The target, an IclR-ED domain-containing protein from Actinomycetota: MTNPQDLDGPMAAWWADMLARKTDESAWVGVLSGHNVEIVSHAWRPHDVDRVGNVSGAIPWHACALGHAIVANLNAAAQEALLAVPAHPLTGFTVTDPHALRQALAMTRDRGYAVEAQTAALGDAGLAAPVLGDSGRCVGAIGIVGATDRLLSVERQHILAHAVCATARALSPEPSEGRTTHLR

The starting antibody Fv: VH: QVQLVQSGAEVKKPGASVKVSCKASGYTYTHSTINWVRQATGQGLEWMGWMIIDLDETGYAQKFQGRVTMTRNTSISTAYMELSSLRSEDTAVYYCARVVFRRRRRLSYFADVWGQGTTVTVSS VL: QSVLTQPPSVSAAPGQKVTISCSGSSSNIGKTDVYWYQQLPGTAPKLLIYSNNKRASGIPDRFSGSKSGTSATLGITGLQTGDEADYYCGTHPSGSAIDMVFGGGTKLTVL

Predicted starting complex, target first:
Amino acid sequence: MTNPQDLDGPMAAWWADMLARKTDESAWVGVLSGHNVEIVSHAWRPHDVDRVGNVSGAIPWHACALGHAIVANLNAAAQEALLAVPAHPLTGFTVTDPHALRQALAMTRDRGYAVEAQTAALGDAGLAAPVLGDSGRCVGAIGIVGATDRLLSVERQHILAHAVCATARALSPEPSEGRTTHLR
Amino acid sequence: QVQLVQSGAEVKKPGASVKVSCKASGYTYTHSTINWVRQATGQGLEWMGWMIIDLDETGYAQKFQGRVTMTRNTSISTAYMELSSLRSEDTAVYYCARVVFRRRRRLSYFADVWGQGTTVTVSS
Amino acid sequence: QSVLTQPPSVSAAPGQKVTISCSGSSSNIGKTDVYWYQQLPGTAPKLLIYSNNKRASGIPDRFSGSKSGTSATLGITGLQTGDEADYYCGTHPSGSAIDMVFGGGTKLTVL
Repeated sequence: MTNPQDLDGPMAAWWADMLARKTDESAWVGVLSGHNVEIVSHAWRPHDVDRVGNVSGAIPWHACALGHAIVANLNAAAQEALLAVPAHPLTGFTVTDPHALRQALAMTRDRGYAVEAQTAALGDAGLAAPVLGDSGRCVGAIGIVGATDRLLSVERQHILAHAVCATARALSPEPSEGRTTHLR
Repeated sequence: QVQLVQSGAEVKKPGASVKVSCKASGYTYTHSTINWVRQATGQGLEWMGWMIIDLDETGYAQKFQGRVTMTRNTSISTAYMELSSLRSEDTAVYYCARVVFRRRRRLSYFADVWGQGTTVTVSS
Repeated sequence: QSVLTQPPSVSAAPGQKVTISCSGSSSNIGKTDVYWYQQLPGTAPKLLIYSNNKRASGIPDRFSGSKSGTSATLGITGLQTGDEADYYCGTHPSGSAIDMVFGGGTKLTVL
């Protein structure tokens, strides 16, 4: 699946920055490339200085919230093709079993956003939501990454998830009713 | 039908404040961004700021920073723009506009529906 | 002055063609989409063109838009007296991508 280039453009960058300012957590925009999420835009908070050197361009989809958000919103054939490649653990919390991954993807789709805790790195958590394209297909995801106790506290998780989902929706075009009626 | 209906004309003295309302109907209000634009008589359009309804976030043009406040009440689908410390130069028609994005080949933002305008006159 | 530059006025006879230019920079038109609005006397602006060259719903095909480099153009063919209005281009700064920037406007007179 290839993402349209506008997720690396000024609109997506602006929304990532707004999300980072709104949540006070570093924000990331990613697209699926093969089995990895490639980060195409990011905005980080100054207090995340220890994470600057750890940013890489590619993360296995099964090990991050961005990946779960994307894959949960692909068609079944695409999901099964990704699940057929063995997933390796990055931490003791990484979900690698294909059956467990299918269940996680179903929960992600039902909930409308992905939650991960410590699957890529101990102490980190992520929240991410899918970005849809003009056909209704998932073209990428936007999310936040931060300390597990900050992101997943009972008080904050729903507030943060709301901001993440609203931002993803803002990057997703409204559904088209037809060629003559969608622009009034 | 998507509509934005604004409050009626206002006459104010210098130093006062004005609050203009913009009531939306015919679409999912929380999924939109409302912009405010003004136009002095015989002049062009001047962007004042935006409000992202679902996130309760605002951004103001530098010229109005410190004098403008944009708010909303989602239960009645209404956005508000308040301009304080009014001067005669603030005499204008004030518009609200819905900004949405559409995609044919790429994502774009534009104001597709405008309110009818609210005339604010500032005179001593 | 306006960040986007438009001629203050243009005129042409009914049935003729007119073009209205909009000049910006690499930090706006060069990187972001251009929109055109028509404002008839005493009314709110109305969307004509979005995404540089796409007509809004209900806009006849004698209205057209184009963009090249840091400039955009609105074209109107088959001019009618009802086309007499102010025309504004608009775009977004690339550094503040949901802020709006408008041109100074062009008054079209149909003689």

The site is largely helical, with a hydrophobic patch at M11, W14 and W15 and a more polar stretch from H162 to E174. Antibody residues are marked HC (heavy chain) or LC (light chain) and numbered sequentially along each; unmarked residues belong to the target. Every structure and outcome here is a model's prediction, not a measurement. Each candidate is built on the baseline, the best design so far, and compared with it.

What happens if we swap R to H at position 102, in the third HC binding loop?

Result: The candidate ranks worse. The arginine forms a salt bridge with E174 and rests against L183, whereas the histidine version cannot be placed reliably. A shorter, mostly neutral side chain probably suits the acidic neighbor less well.

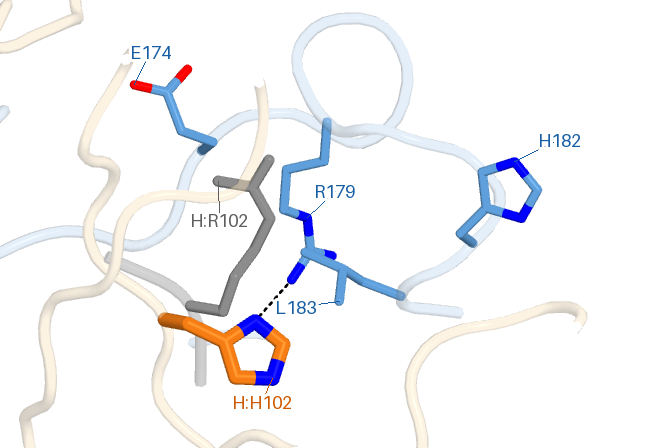
HC R to H at position 102, with the old side chain gray, the new one orange and target residues E174, R179, H182 and L183 blue. In every panel, a dashed line is a polar contact in that particular model; a bond that most other predictions lack is treated as absent in the text.

How about a framework swap, Y to R at position 50 of the LC?

Result: It ranks about the same, so the baseline stays. The tyrosine lies against L183; the arginine finds no lasting partner, and the antibody shifts on the target. That contact appears dispensable.

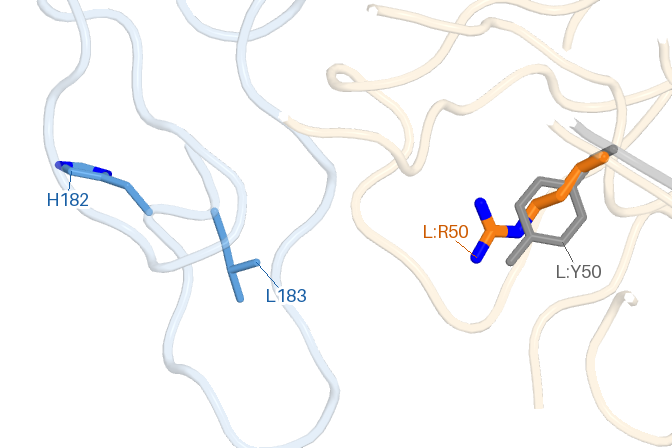
LC Y to R at position 50, with H182 and L183.

Suppose we combine HC R to L at position 104 with LC S to W at position 96?

Result: This pair ranks worse. The arginine only grazes D134, and the serine W14. With no dependable structure for the candidate, neither swap can be singled out.

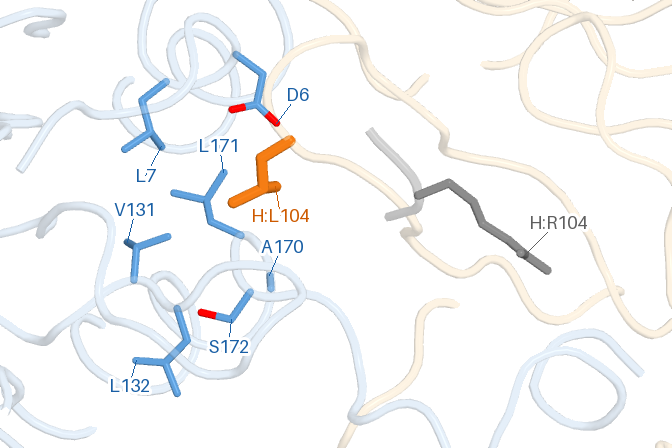
HC R to L at position 104, overlaid on the baseline pose, with D6, L7, L132 and L171.

What does S to V at position 94, in the third LC loop, do?

Result: Valine ranks worse. The serine has no consistent target contact and the candidate's placement is uncertain, so contacts do not explain the drop.

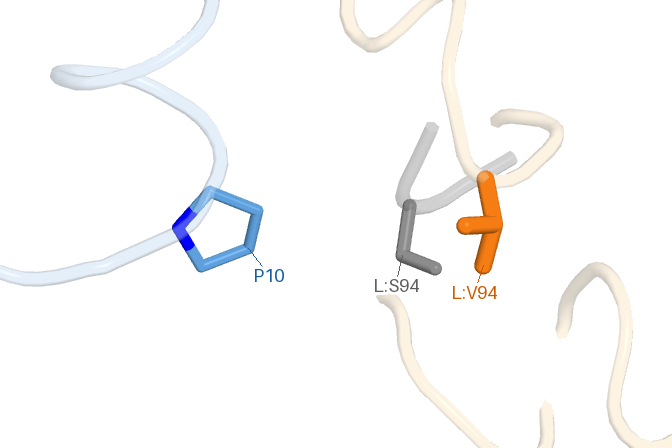
LC S to V at position 94, with P10.

And in the same LC loop, A to P at position 97?

Result: Proline ranks far better and enters the baseline. Like alanine, it sits against M11 and W14, and neighboring LC I98 now reaches M11 too. Its ring restricts the backbone, which may hold the loop in a shape that fits the hydrophobic patch.

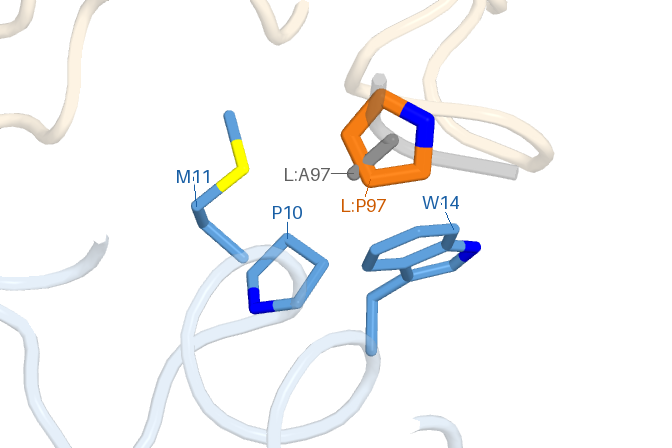
LC A to P at position 97, with P10, M11 and W14.

What if that LC residue changes again, P to Y at position 97?

Result: The candidate ranks far worse, and proline stays. Packing against M11 and W14 gives way to an unresolved arrangement. Tyrosine may be too bulky, and it lacks proline's backbone restraint.

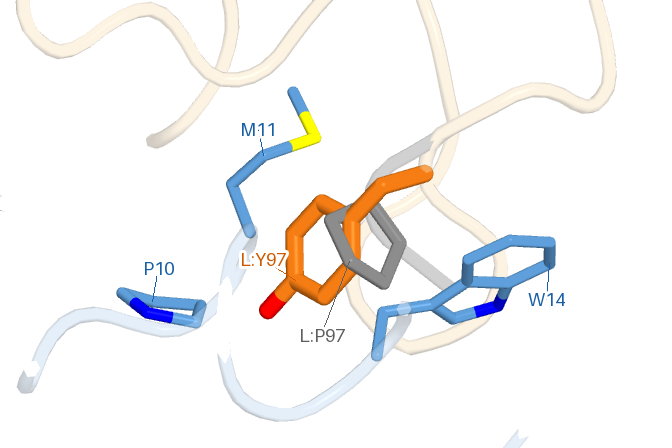
LC P to Y at position 97, with P10, M11 and W14.

How does the HC take L to S at position 55 together with Y to D at position 109?

Result: It ranks far worse. In the baseline, the leucine meets A163 and A166 and hydrogen-bonds through its backbone to K22. The tyrosine lies against M11 and W15, hydrogen-bonding to W15 and the A170 backbone. The candidate has no trustworthy placement; small polar residues plausibly sacrifice this packing, though either swap could be responsible.

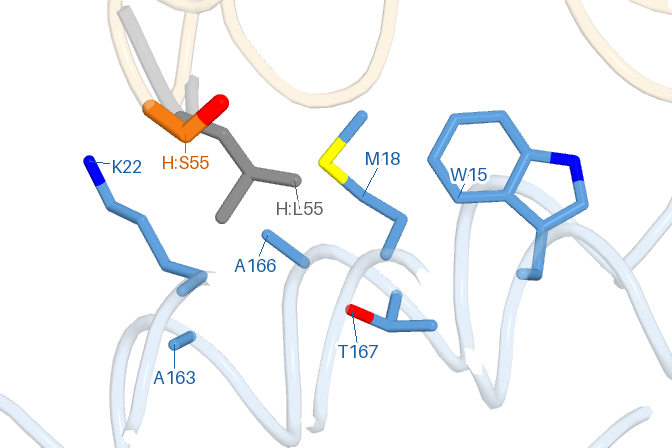
HC L to S at position 55, overlaid on the baseline pose, with M18, K22, A163 and A166.

What comes of removing a side chain, with HC R to G at position 104?

Result: The ranking is essentially unchanged, and the swap is not kept. A faint touch on D134 disappears. HC F101 trades S172 for W15 and A170, while HC R103 picks up P173. The removed arginine seems to contribute little.

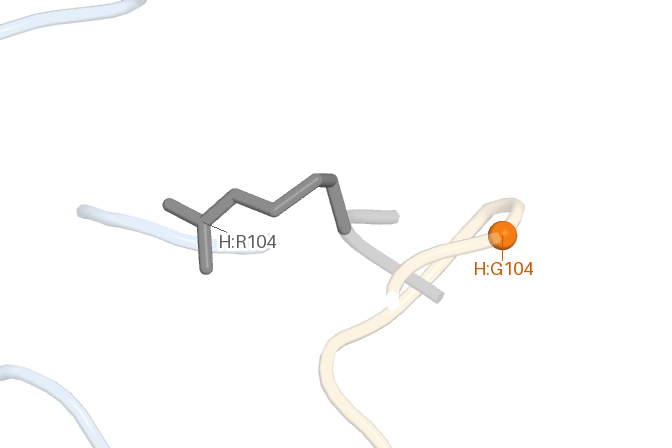
HC R to G at position 104, with the baseline overlaid on the new pose and no target residue near enough to draw.

Where would you place HC R to N at position 105 plus LC I to T at position 98?

Result: Together they rank far worse. The asparagine settles against D6, which the arginine only brushes along with P4, and HC L107 gains P10. But where isoleucine spans M11, W14 and W15, threonine retains only W14. Lost hydrophobic coverage is a likely cause, though the swaps are not separated.

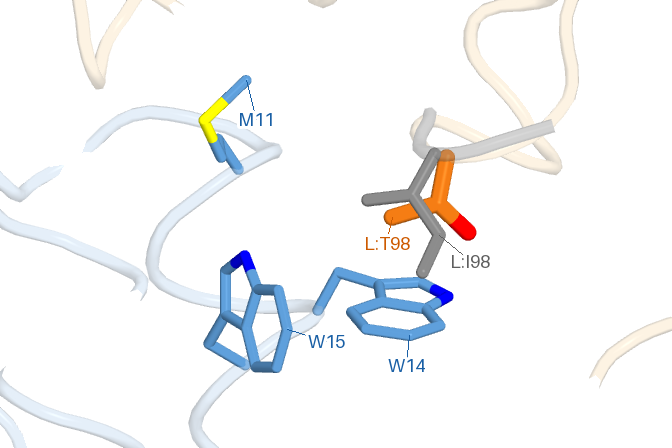
LC I to T at position 98, with M11, W14 and W15.

What about two HC swaps, V to L at position 100 and R to K at position 102?

Result: The candidate ranks about level with the baseline and is set aside. Both positions skim E174 before and after, and the arginine's slight contacts with D134 and P173 vanish. Contact with M18 passes from HC E57 to HC L55. Similar chemistry apparently does a similar job.

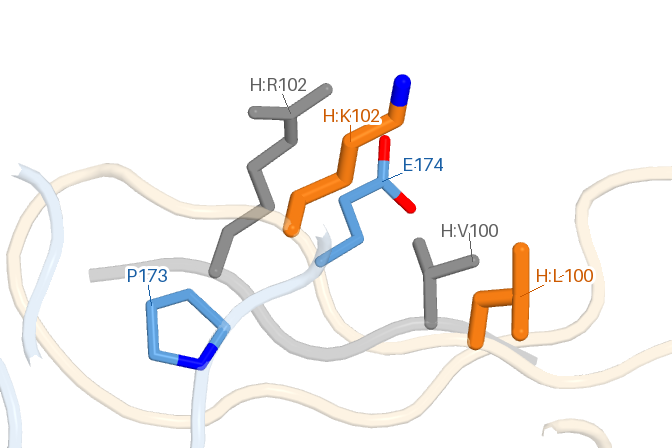
HC V to L at position 100 and R to K at position 102, with P173 and E174.

How do HC Y to F at position 29 and HC R to G at position 105 fare together?

Result: They rank better, and both are carried forward. Neither aromatic residue holds a target contact, and the glycine grazes D134 where the arginine grazes P4 and D6. HC R103 gains P173, while LC I98 loses W15. Glycine might let the loop settle differently, but the contacts offer no clear explanation, and neither swap earns sole credit.

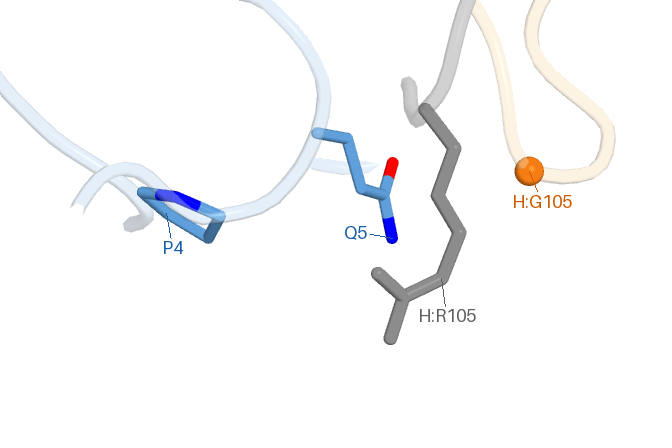
HC R to G at position 105, with P4 and Q5.

Over in the second HC loop, what do you expect from D to W at position 54?

Result: Tryptophan ranks far worse. The aspartate hydrogen-bonds to H162, rests against A166 and forms a salt bridge with R169, while the candidate has no reliable placement. A large neutral ring cannot replace that charge pairing and may crowd the helix.

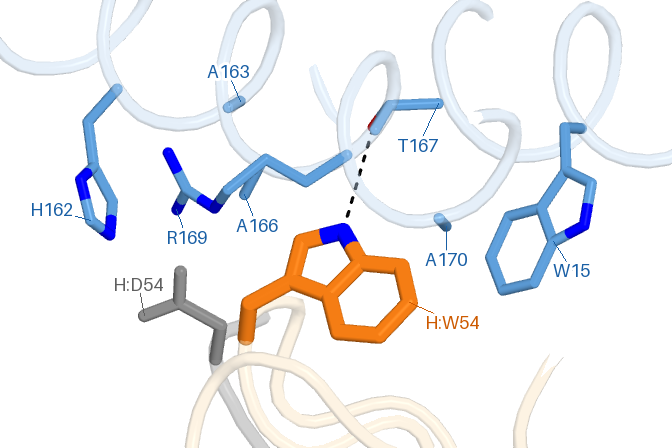
HC D to W at position 54, with H162, A166 and R169.

What if a ring gives way to a charge, HC F to K at position 101?

Result: Lysine ranks better and joins the baseline. It gives up phenylalanine's contacts with M11, L171 and S172, keeps A170 and the backbone-to-backbone hydrogen bond with E174, and adds a salt bridge to E174. Elsewhere, HC Y109 regains hydrogen bonds to W15 and the A170 backbone, and HC L107 exchanges D6 for L171; HC I52 loses W14, and HC R103 its bond to the P4 backbone. Charge pairing probably helps outweigh the losses.

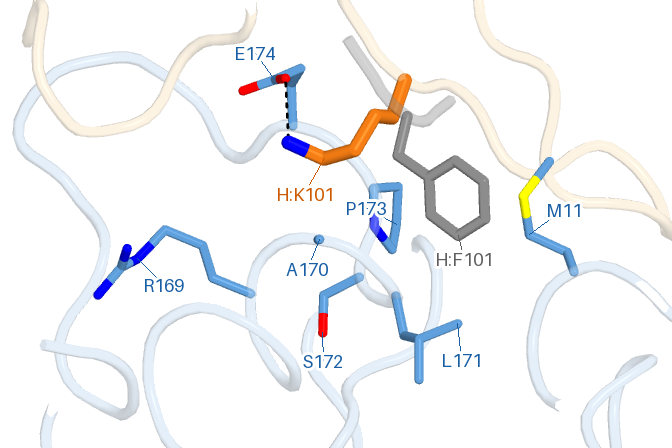
HC F to K at position 101, with M11, A170, L171, S172 and E174.

Back on the LC, how does P to F at position 97 compare?

Result: It ranks far worse. Phenylalanine keeps M11 and W14 and adds P10, while HC L107 gains M11 and HC R102 loses E174. Since both aromatic residues fall well below proline here, loop shape probably matters more than extra contact.

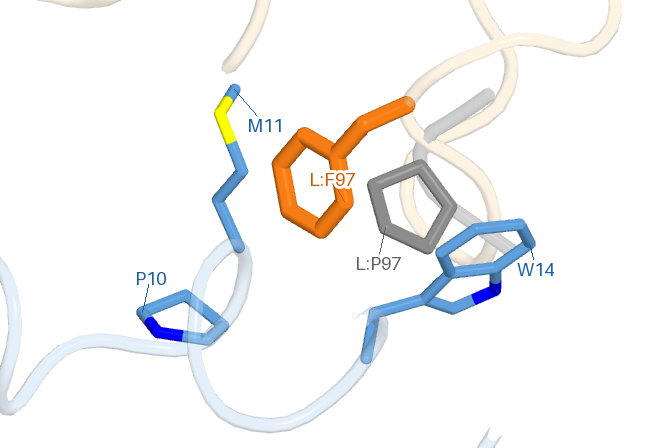
LC P to F at position 97, with P10, M11 and W14.

What follows from trimming one carbon, with HC I to V at position 52?

Result: This candidate ranks better and becomes the baseline. Both residues lie against W15, and LC I98 picks up M11. The smaller side chain may let the surrounding loops sit more snugly, though its own contact does not explain the gain.

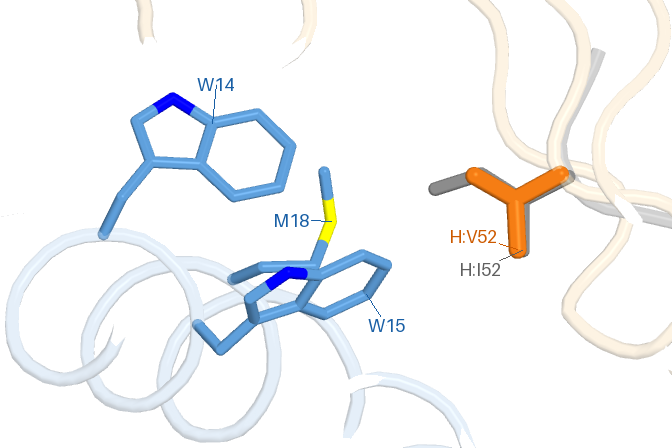
HC I to V at position 52, with W14, W15 and M18.

And if we pair HC D to A at position 54 with LC I to F at position 98?

Result: The pair ranks far worse. Alanine merely brushes H162, A166 and R169, without the aspartate's hydrogen bond or salt bridge. Phenylalanine keeps W14 and W15 but loses M11. HC V100 leaves E174, and HC R103 trades its D6 salt bridge and L132 backbone bond for D134 contact and bonds to the Q5 and D6 backbones. Losing the aspartate's polar contacts is a plausible cause, but either swap could contribute.

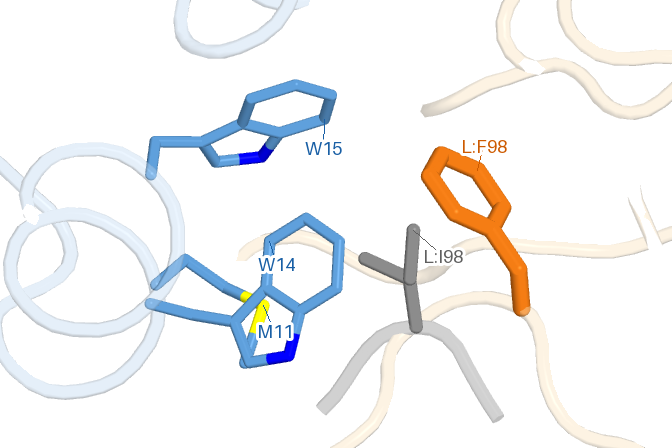
LC I to F at position 98, with M11, W14 and W15.

The best design overall carries HC F29, V52, K101 and G105 with LC P97, and ranks far better than the start: VH: QVQLVQSGAEVKKPGASVKVSCKASGYTFTHSTINWVRQATGQGLEWMGWMVIDLDETGYAQKFQGRVTMTRNTSISTAYMELSSLRSEDTAVYYCARVVKRRRGRLSYFADVWGQGTTVTVSS VL: QSVLTQPPSVSAAPGQKVTISCSGSSSNIGKTDVYWYQQLPGTAPKLLIYSNNKRASGIPDRFSGSKSGTSATLGITGLQTGDEADYYCGTHPSGSPIDMVFGGGTKLTVL

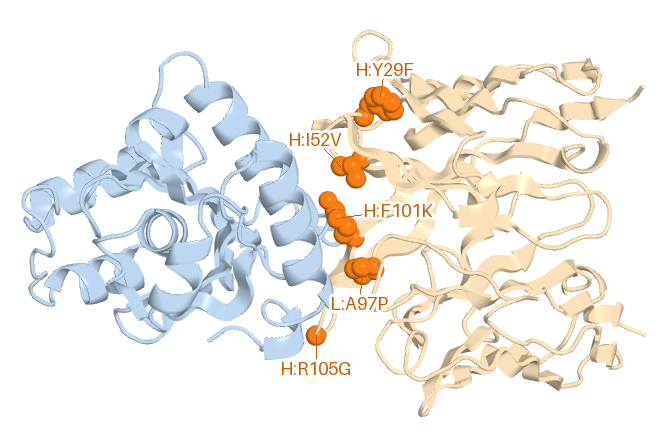
The whole final complex, with the target pale blue, the antibody pale orange and side chains that differ from the start as orange spheres.

So what does this target want from a binder? The predictions favor well-fitted hydrophobic cover over M11, W14 and W15: proline at LC 97, isoleucine at LC 98 and a compact valine at HC 52, alongside the aromatic HC W50 and HC Y109. HC L55 adds nonpolar packing on A163 and A166.

Around that patch they favor complementary charges, especially aspartate at HC 54 facing H162 and R169, and lysine at HC 101 facing E174. HC 102 seems best kept positive. HC E57 pairs with K22 and HC R103 with D6, though neither is varied here.

The predictions argue against aromatic rings at LC 97, replacing the aspartate at HC 54, and valine at LC 94. Less certainly, because those swaps come paired with others, they also disfavor small polar residues at HC 55, HC 109 and LC 98.